Minibinder design review for a Xenopus laevis Suppressor of forked domain-containing protein

The target was the Suppressor of forked domain-containing protein from Xenopus laevis, possibly a single domain of it.

Target sequence: MLADVDVISKFAQLEFQLGDTERAKALFESTLSSYPKRTDLWSVYIDMMVKHGSQQEVRDIFERVIHLSLAAKKIKFFFKRYLKYEKKHGSTESVQAMKEKALQYVESQSSLAAT

Starting minibinder: MSLREEIRELLEEMPEDVSEEVVRRFLRVARRILRRARRRARGGGGSRVIPRALRMIISLARFLLSIYRNQ

The two are predicted to dock like this:
Amino acid sequence: MLADVDVISKFAQLEFQLGDTERAKALFESTLSSYPKRTDLWSVYIDMMVKHGSQQEVRDIFERVIHLSLAAKKIKFFFKRYLKYEKKHGSTESVQAMKEKALQYVESQSSLAAT
Amino acid sequence: MSLREEIRELLEEMPEDVSEEVVRRFLRVARRILRRARRRARGGGGSRVIPRALRMIISLARFLLSIYRNQ
């Protein structure tokens, strides 16, 4: 199972490089639907979309990842990558928005704890 | 140095452009976490409940600081 995911990941990367972007995206989406907490696969998907996708598609993936129920260390990792992306490709406003997103994440942790 | 003093020091290290609203919102989070931990400690949750809650608060503060400071 884990080895199969690694093979699928490499196949999808080749599909991206060959220009079959929609087929590659479908393969990542199907695999991540089955293994939604494989953060290594999320990382590869993001890398490929940064290279081959639109900025909106990249942002949509980041938004999904930072709202997953992951360990705090993994969430922090993806927040830092998202911030780096916005510093390179975004605006002052989009970088500032990352600060609010981080605060909202922190607030959500107290809401989950409230139960 | 107490964990509460550590939390206060971390918040004071935030960049000057951190608004009073951001600090207030974080403190609301911290107080909520601590209140729940105190209730669990009173209910026999053990001696590790309060220290764990304070470490969670510190971890959240460090996360927030890393986003606000590391541009």
């Amino acid at each position: 199972m884990l080895a199969d995911v690694d093979v699928i990941s490499k196949f999808a990367q080749l599909e991206f490089q060959l220009g079959d972007t929609e087929r590659a995206k479908a393969l990542f989406e199907s695999t991540l639907s089955s293994y939604p907490k494989r953060t290594d696969l999320w990382s590869v998907y993001i890398d490929m979309m940064v290279k081959h996708g639109s900025q909106q598609e990249v942002r949509d993936i980041f938004e999904r990842v930072i709202h997953l129920s992951l360990a705090a260390k993994k969430i922090k990792f993806f927040f830092k990558r998202y911030l780096k992306y916005e510093k390179k490709h975004g605006s002052t406003e989009s970088v500032q928005a990352m600060k609010e997103k981080a605060l909202q994440y922190v607030e959500s942790q107290s809401s989950l704890a409230a139960t | 140095m107490s964990l509460r003093e550590e939390i206060r020091e971390l918040l004071e290290e935030m960049p000057e452009d951190v608004s009073e609203e951001v600090v207030r919102r974080f403190l609301r989070v911290a107080r909520r976490i601590l209140r729940r931990a105190r209730r669990r400690a009173r209910g026999g949750g053990g001696s590790r409940v309060i220290p764990r809650a304070l470490r969670m608060i510190i971890s959240l503060a460090r996360f927030l600081l890393s986003i606000y400071r590391n541009q």

All structures here were computer models, and binding effects were predicted by scoring their interfaces rather than measured.

The first variant was F26R + N70D. In the binder, F26 on helix 2 rested against target V106, while loop residue N70 grazed target L83 and K87. Predicted binding was far weaker than for the starting design, and no reliable pose emerged. Putting a charge against a hydrophobic valine was a plausible cause, though N70D could have contributed.

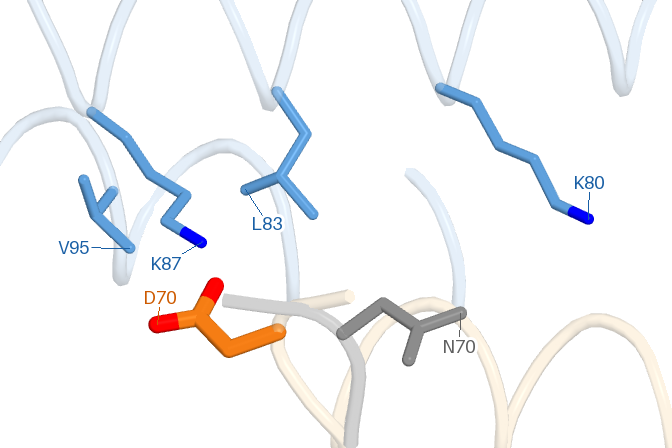
N70D near target K80, L83, K87 and V95, with the old side chain gray, the new one orange and target residues blue. Here and below, any dashes link polar atoms that lie close in one sampled model; the text follows the consensus of the predictions, so the two can differ.

V22Y + S66Q enlarged a helix 2 valine that touched target L103 and a helix 3 serine that brushed target K80. The pair was predicted to be strongly deleterious. The model found no convincing placement, perhaps because one or both larger side chains crowded the interface.

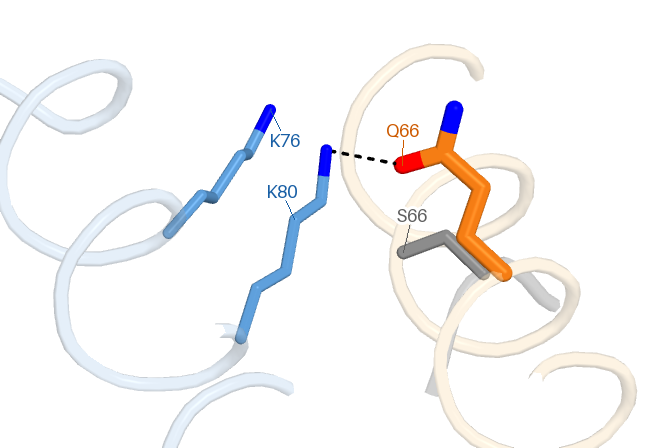
S66Q beside target K76 and K80.

In R36A + Y68F, the helix 2 arginine had lain against target A113 and the helix 3 tyrosine against target K99. The predicted effect was neutral, so the starting design stayed. A36 only skimmed target A113 and A114, while F68 still met K99. Binder R40 gained a hydrogen bond to the A113 backbone, and binder L64 reached target V106. Neither the arginine at 36 nor the hydroxyl at 68 appeared essential here.

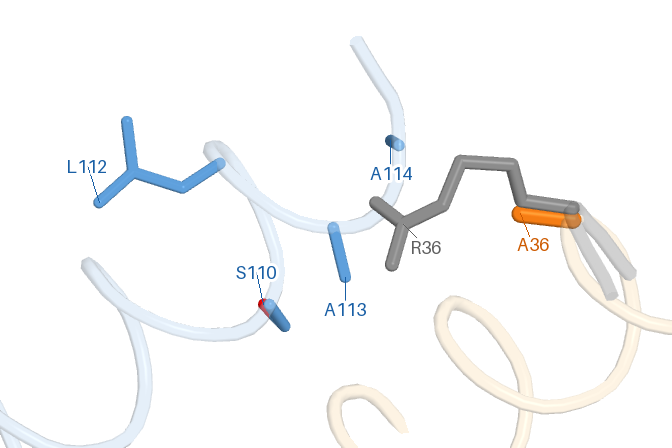
R36A with target S110, L112, A113 and A114.

F63Y + I67V altered the middle of the interface on helix 3. F63 sat among target K76, F79, A102, Y105 and V106, and I67 touched target F79, K99 and A102. This variant was predicted to bind much more weakly and had no dependable pose. Burying a hydroxyl in that largely nonpolar site could have been costly, as could shortening the isoleucine.

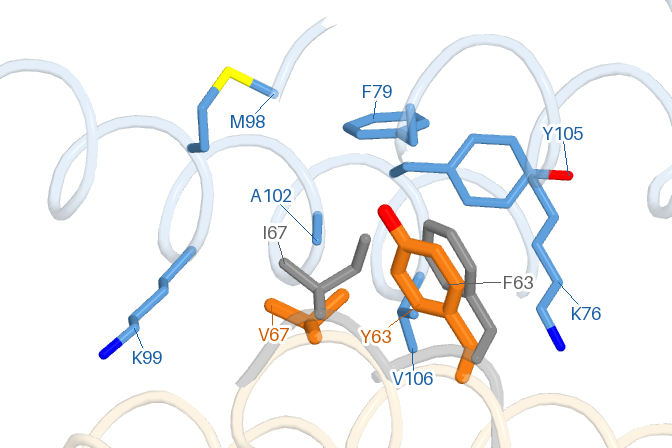
F63Y + I67V laid onto the earlier design's pose, with target residues including F79, A102, Y105 and V106.

R25A + N70L changed the lightly engaged N70 along with R25, which formed salt bridges from helix 2 to target E100 and E107 and leaned on target L103. The result was far inferior by the score. A25 kept only the L103 contact, while L70 touched target L83 and made a backbone hydrogen bond to target K87. Losing the charge pairing probably outweighed those gains.

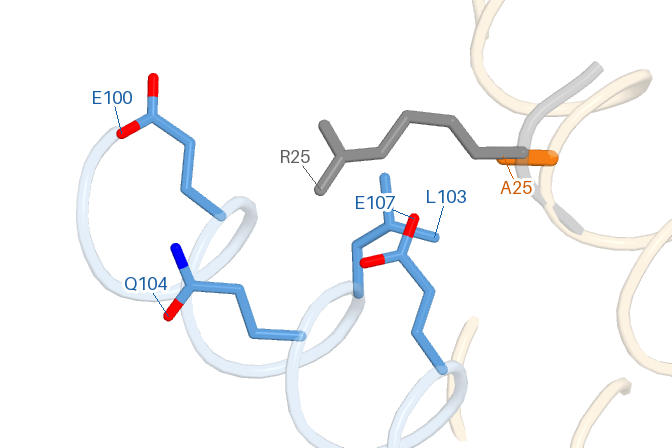
R25A with target E100, L103, Q104 and E107.

V22A + R36H shortened the side chains touching target L103 and A113, respectively. Both swaps together were predicted to be tolerated, without improving on the starting design. Neither new residue held a steady contact, and binder I67 lost touch with target K99, suggesting that these contacts mattered little.

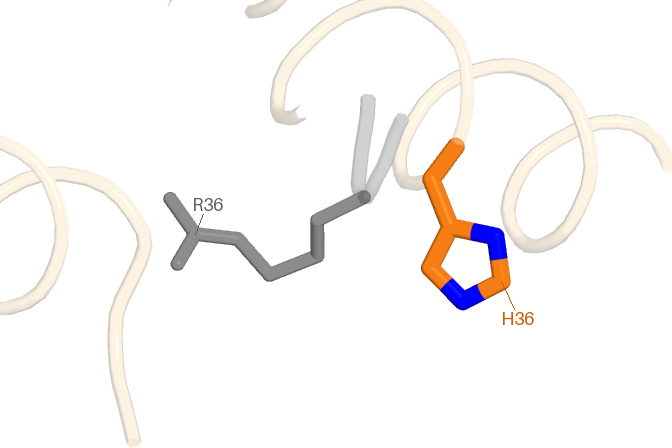
R36H with the old binder laid onto the new pose and no target residue close enough to be drawn.

Next came V29P + Y68M. V29 on helix 2 contacted target V106, E107 and S110, and Y68 lay along target K99. Predicted binding was weaker. P29 lost S110, although M68 added target L103, binder R36 added target A114 and binder I67 added target K80. Proline lacks the backbone amide hydrogen that a helix needs, so strain in helix 2 was a reasonable explanation.

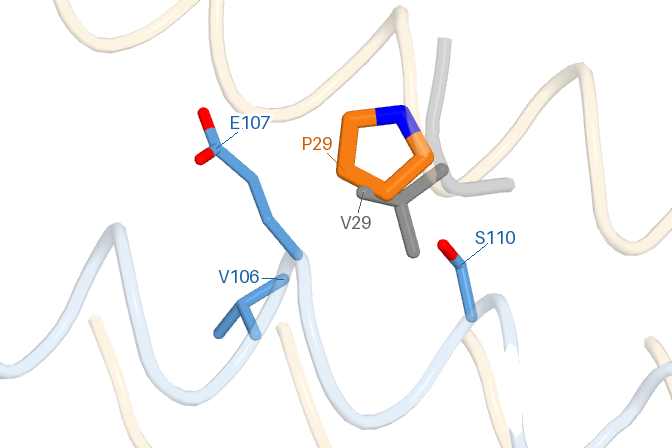
V29P against target V106, E107 and S110.

D17G + S66M replaced a loop aspartate that formed a salt bridge with target K99, and the serine near target K80. The combination was predicted to be neutral and was not kept. G17 made no lasting contact, M66 settled against K80, and target V106 exchanged binder F26 for binder L64. Either the salt bridge was dispensable or the new packing offset its loss.

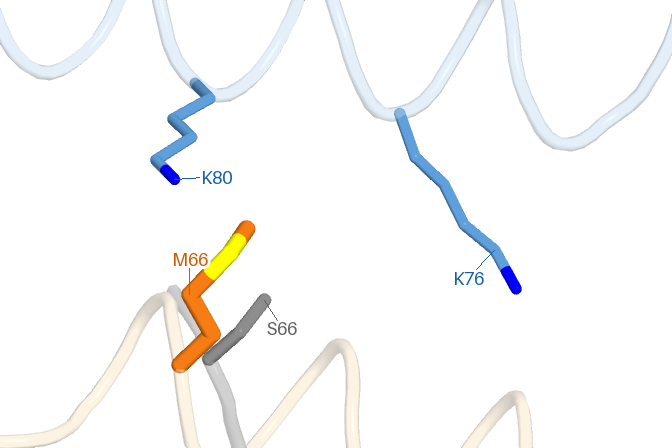
S66M beside target K76 and K80.

S19R + R36Y paired a helix 2 serine that had no steady target contact with the arginine on target A113. It was predicted to be beneficial and became the best design so far. R19 stayed unengaged, while Y36 lay against target A114. Binder L64 gained target V106, and binder Y68 hydrogen-bonded to the backbone of target K99. A flat ring may have suited the small alanine, but the gain could not be assigned to either swap alone.

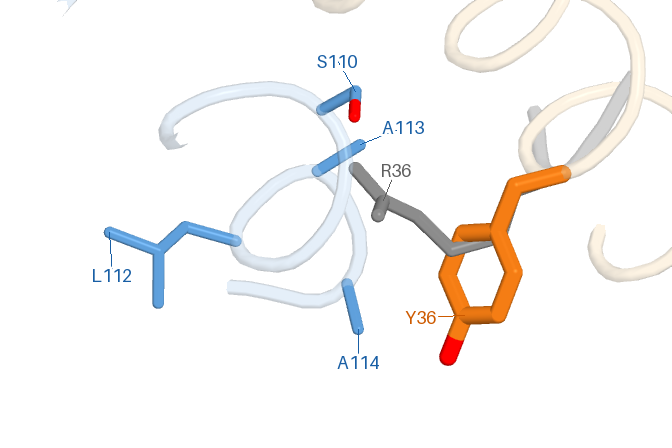
R36Y with target S110, L112, A113 and A114.

On that new background, R32W + F63Y changed a helix 2 arginine resting on target S110 and the phenylalanine enclosed by target F79, Y105 and their neighbors. The swaps were predicted to be severely damaging, leaving no credible pose. The added hydroxyl was again suspect, although tryptophan might also have been too bulky.

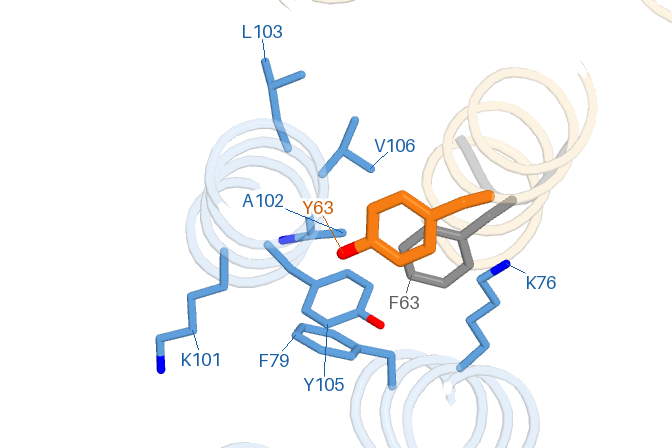
F63Y laid onto the earlier design's pose, with target residues including F79, A102, Y105 and V106.

V29D + L60F approached target V106 from both helices: V29 also touched target E107, and L60 on helix 3 also touched target Q109. Relative to the best design so far, predicted binding fell steeply. No pose was trustworthy. Aspartate would have placed negative charge beside a valine and a glutamate, and phenylalanine may have overfilled the leucine's space.

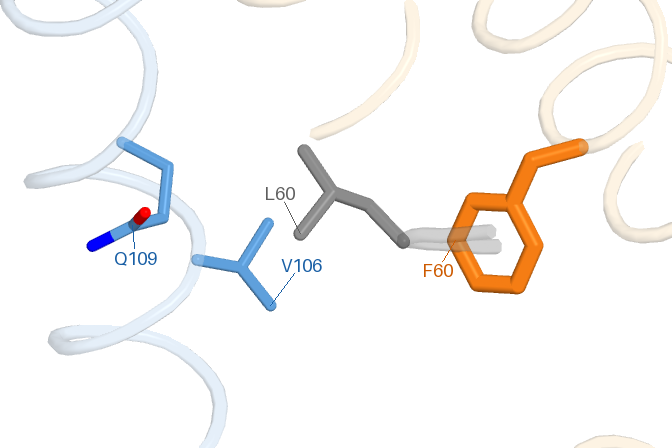
L60F laid onto the earlier design's pose, beside target V106 and Q109.

In S59E + F63Y, the helix 3 serine had hydrogen-bonded to target K76, which also bordered the site holding F63. This variant was predicted to bind far more weakly, and its placement was uncertain. Glutamate could in principle have paired with the lysine, so suspicion fell on F63Y, now shared by three much poorer variants though never tested alone.

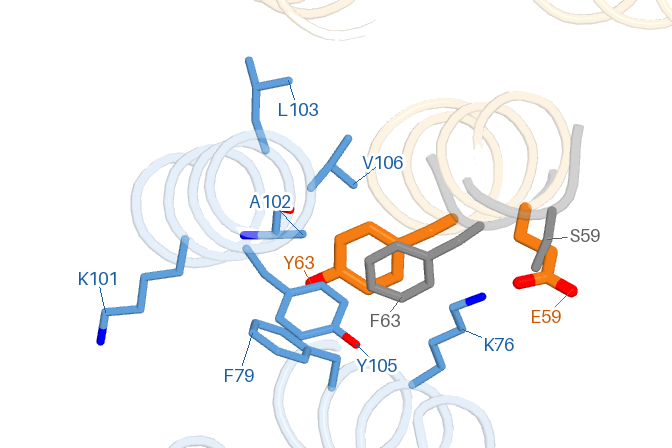
S59E + F63Y laid onto the earlier design's pose, with target residues including K76, F79 and Y105.

L60K + F63Q made two helix 3 residues polar, the leucine on target V106 and Q109 and the phenylalanine spanning target F79 to V106. The predicted effect was strongly deleterious. The binder had no well-defined pose, probably because lysine and glutamine give up water at a cost and cover a hydrophobic surface poorly.

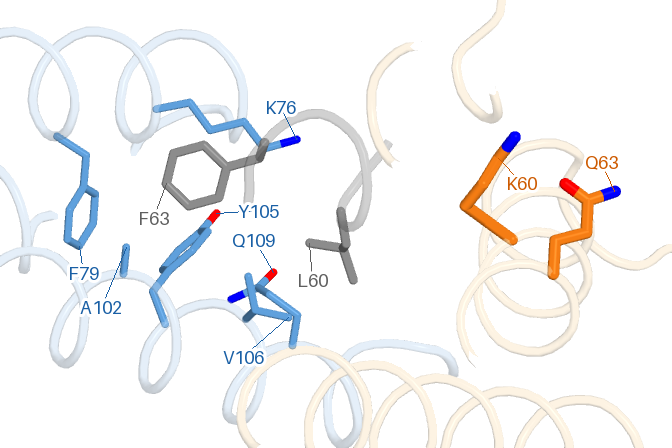
L60K + F63Q laid onto the earlier design's pose, with target residues including F79, Y105, V106 and Q109.

R25I + L60F replaced the arginine paired with target E100 and E107 and the leucine on target V106 and Q109. By the score, it was far inferior to the best design so far. I25 retained only target L103, though binder R28 picked up E107. F60 added target K76, but binder M56 lost Q109, binder F63 lost target Y105, and binder R40 lost a hydrogen bond to the target A114 backbone. The missing charge at 25 and crowding by the ring probably both contributed.

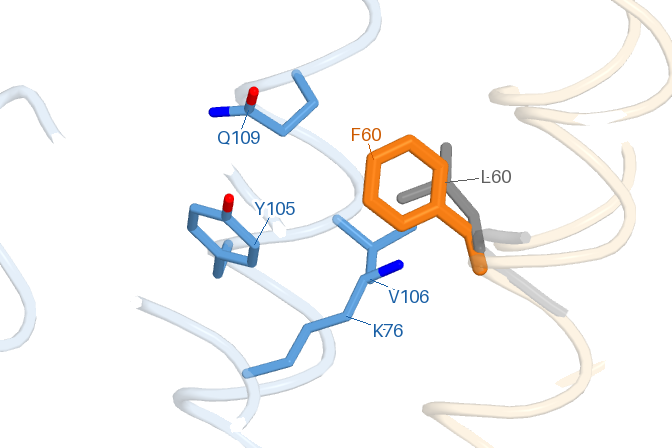
L60F among target K76, Y105, V106 and Q109.

Y36M + I67Y changed the tyrosine on target A114 and the isoleucine now nestled among target F79, L83, K99 and A102. Predicted binding was much weaker, with no reliable pose. Since position 36 had accepted varied side chains, an oversized polar-tipped ring at 67 was the likelier cause.

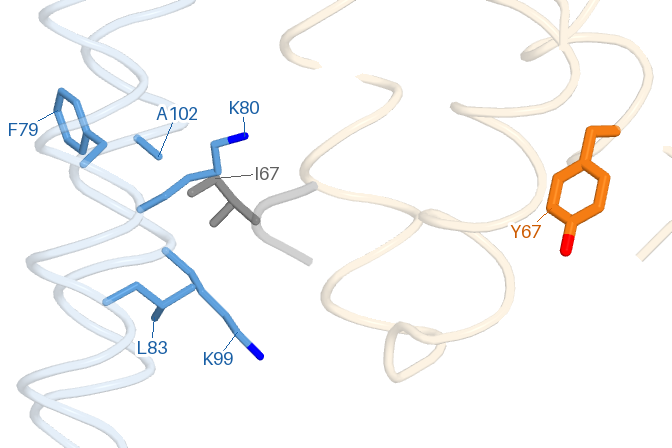
I67Y laid onto the earlier design's pose, with target F79, K80, L83, K99 and A102.

I67D + Y68W changed that same isoleucine and the adjacent tyrosine, which lay against target K99 and bonded to its backbone. The pair was predicted to be highly damaging. No convincing complex was modelled. Aspartate would have brought charge against target F79 and L83, while tryptophan would have added bulk and removed the bonding hydroxyl.

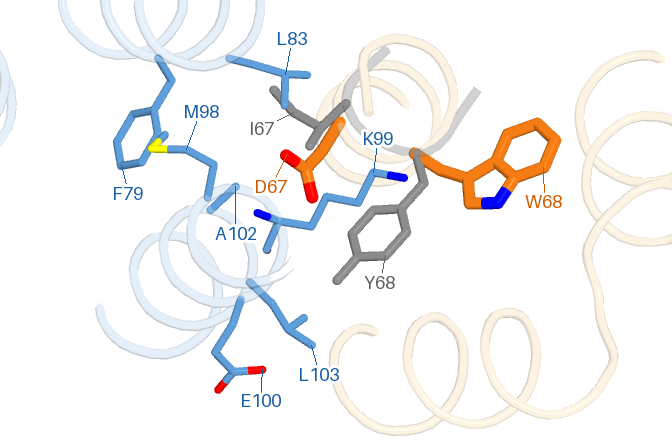
I67D + Y68W laid onto the earlier design's pose, with target residues including F79, L83, K99 and L103.

L27Y + N70S changed a helix 2 leucine and the loop asparagine, neither of which steadily touched the target in the best design so far. The swaps were predicted to be advantageous and were kept. Y27 remained out of contact, while S70 hydrogen-bonded to target K87 through both backbone and side chain. Binder R40 lost its bond to target A114. The short serine may have fitted the lysine better, although an indirect effect of Y27 remained possible.

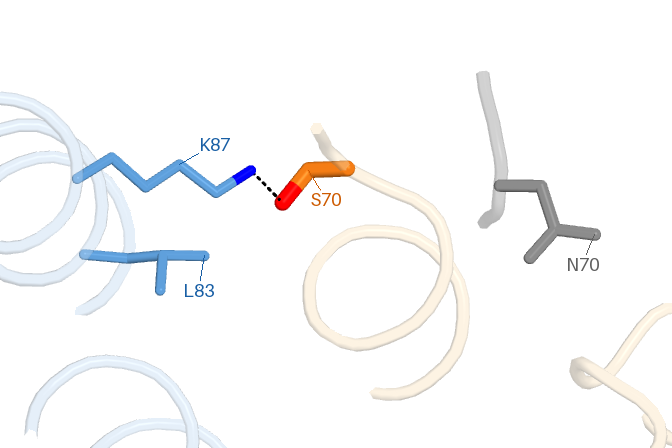
N70S near target L83 and K87, with the old binder laid onto the new pose.

The best design overall carried S19R + L27Y + R36Y + N70S. It was predicted to bind more tightly than the starting design, with a confidently modelled interface.

Final minibinder: MSLREEIRELLEEMPEDVREEVVRRFYRVARRILRYARRRARGGGGSRVIPRALRMIISLARFLLSIYRSQ

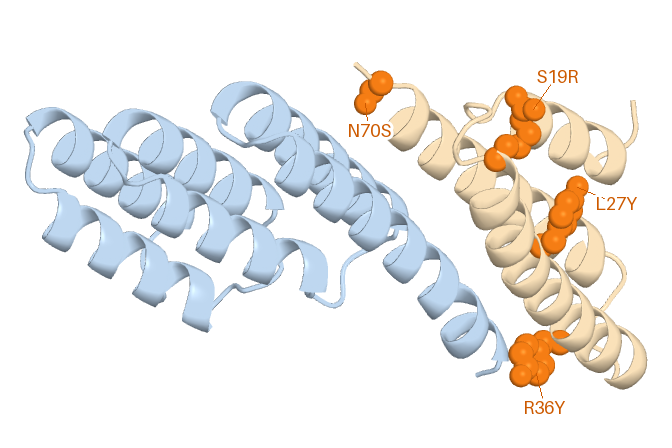
The final complex, with the target pale blue, the binder pale orange and side chains that differ from the start as orange spheres.

The predictions favored keeping the binder's hydrophobic center: F63 against target F79, A102, Y105 and V106, I67 against target L83 and A102, and F26, V29, L60 and L64 around target V106. They also favored R25 opposite target E100 and E107. The gains came with changes at the edges, including tyrosine at binder 36 beside target A114 and serine at binder 70 beside target K87, while binder Y68 supplied a hydrogen bond to the target K99 backbone. All swaps came in pairs, so individual preferences remained inferences. On that evidence, the changes to avoid were charged or polar groups in the hydrophobic center, even a hydroxyl at binder 63, rings at 60 or 67, proline at 29, and loss of the positive charge at 25.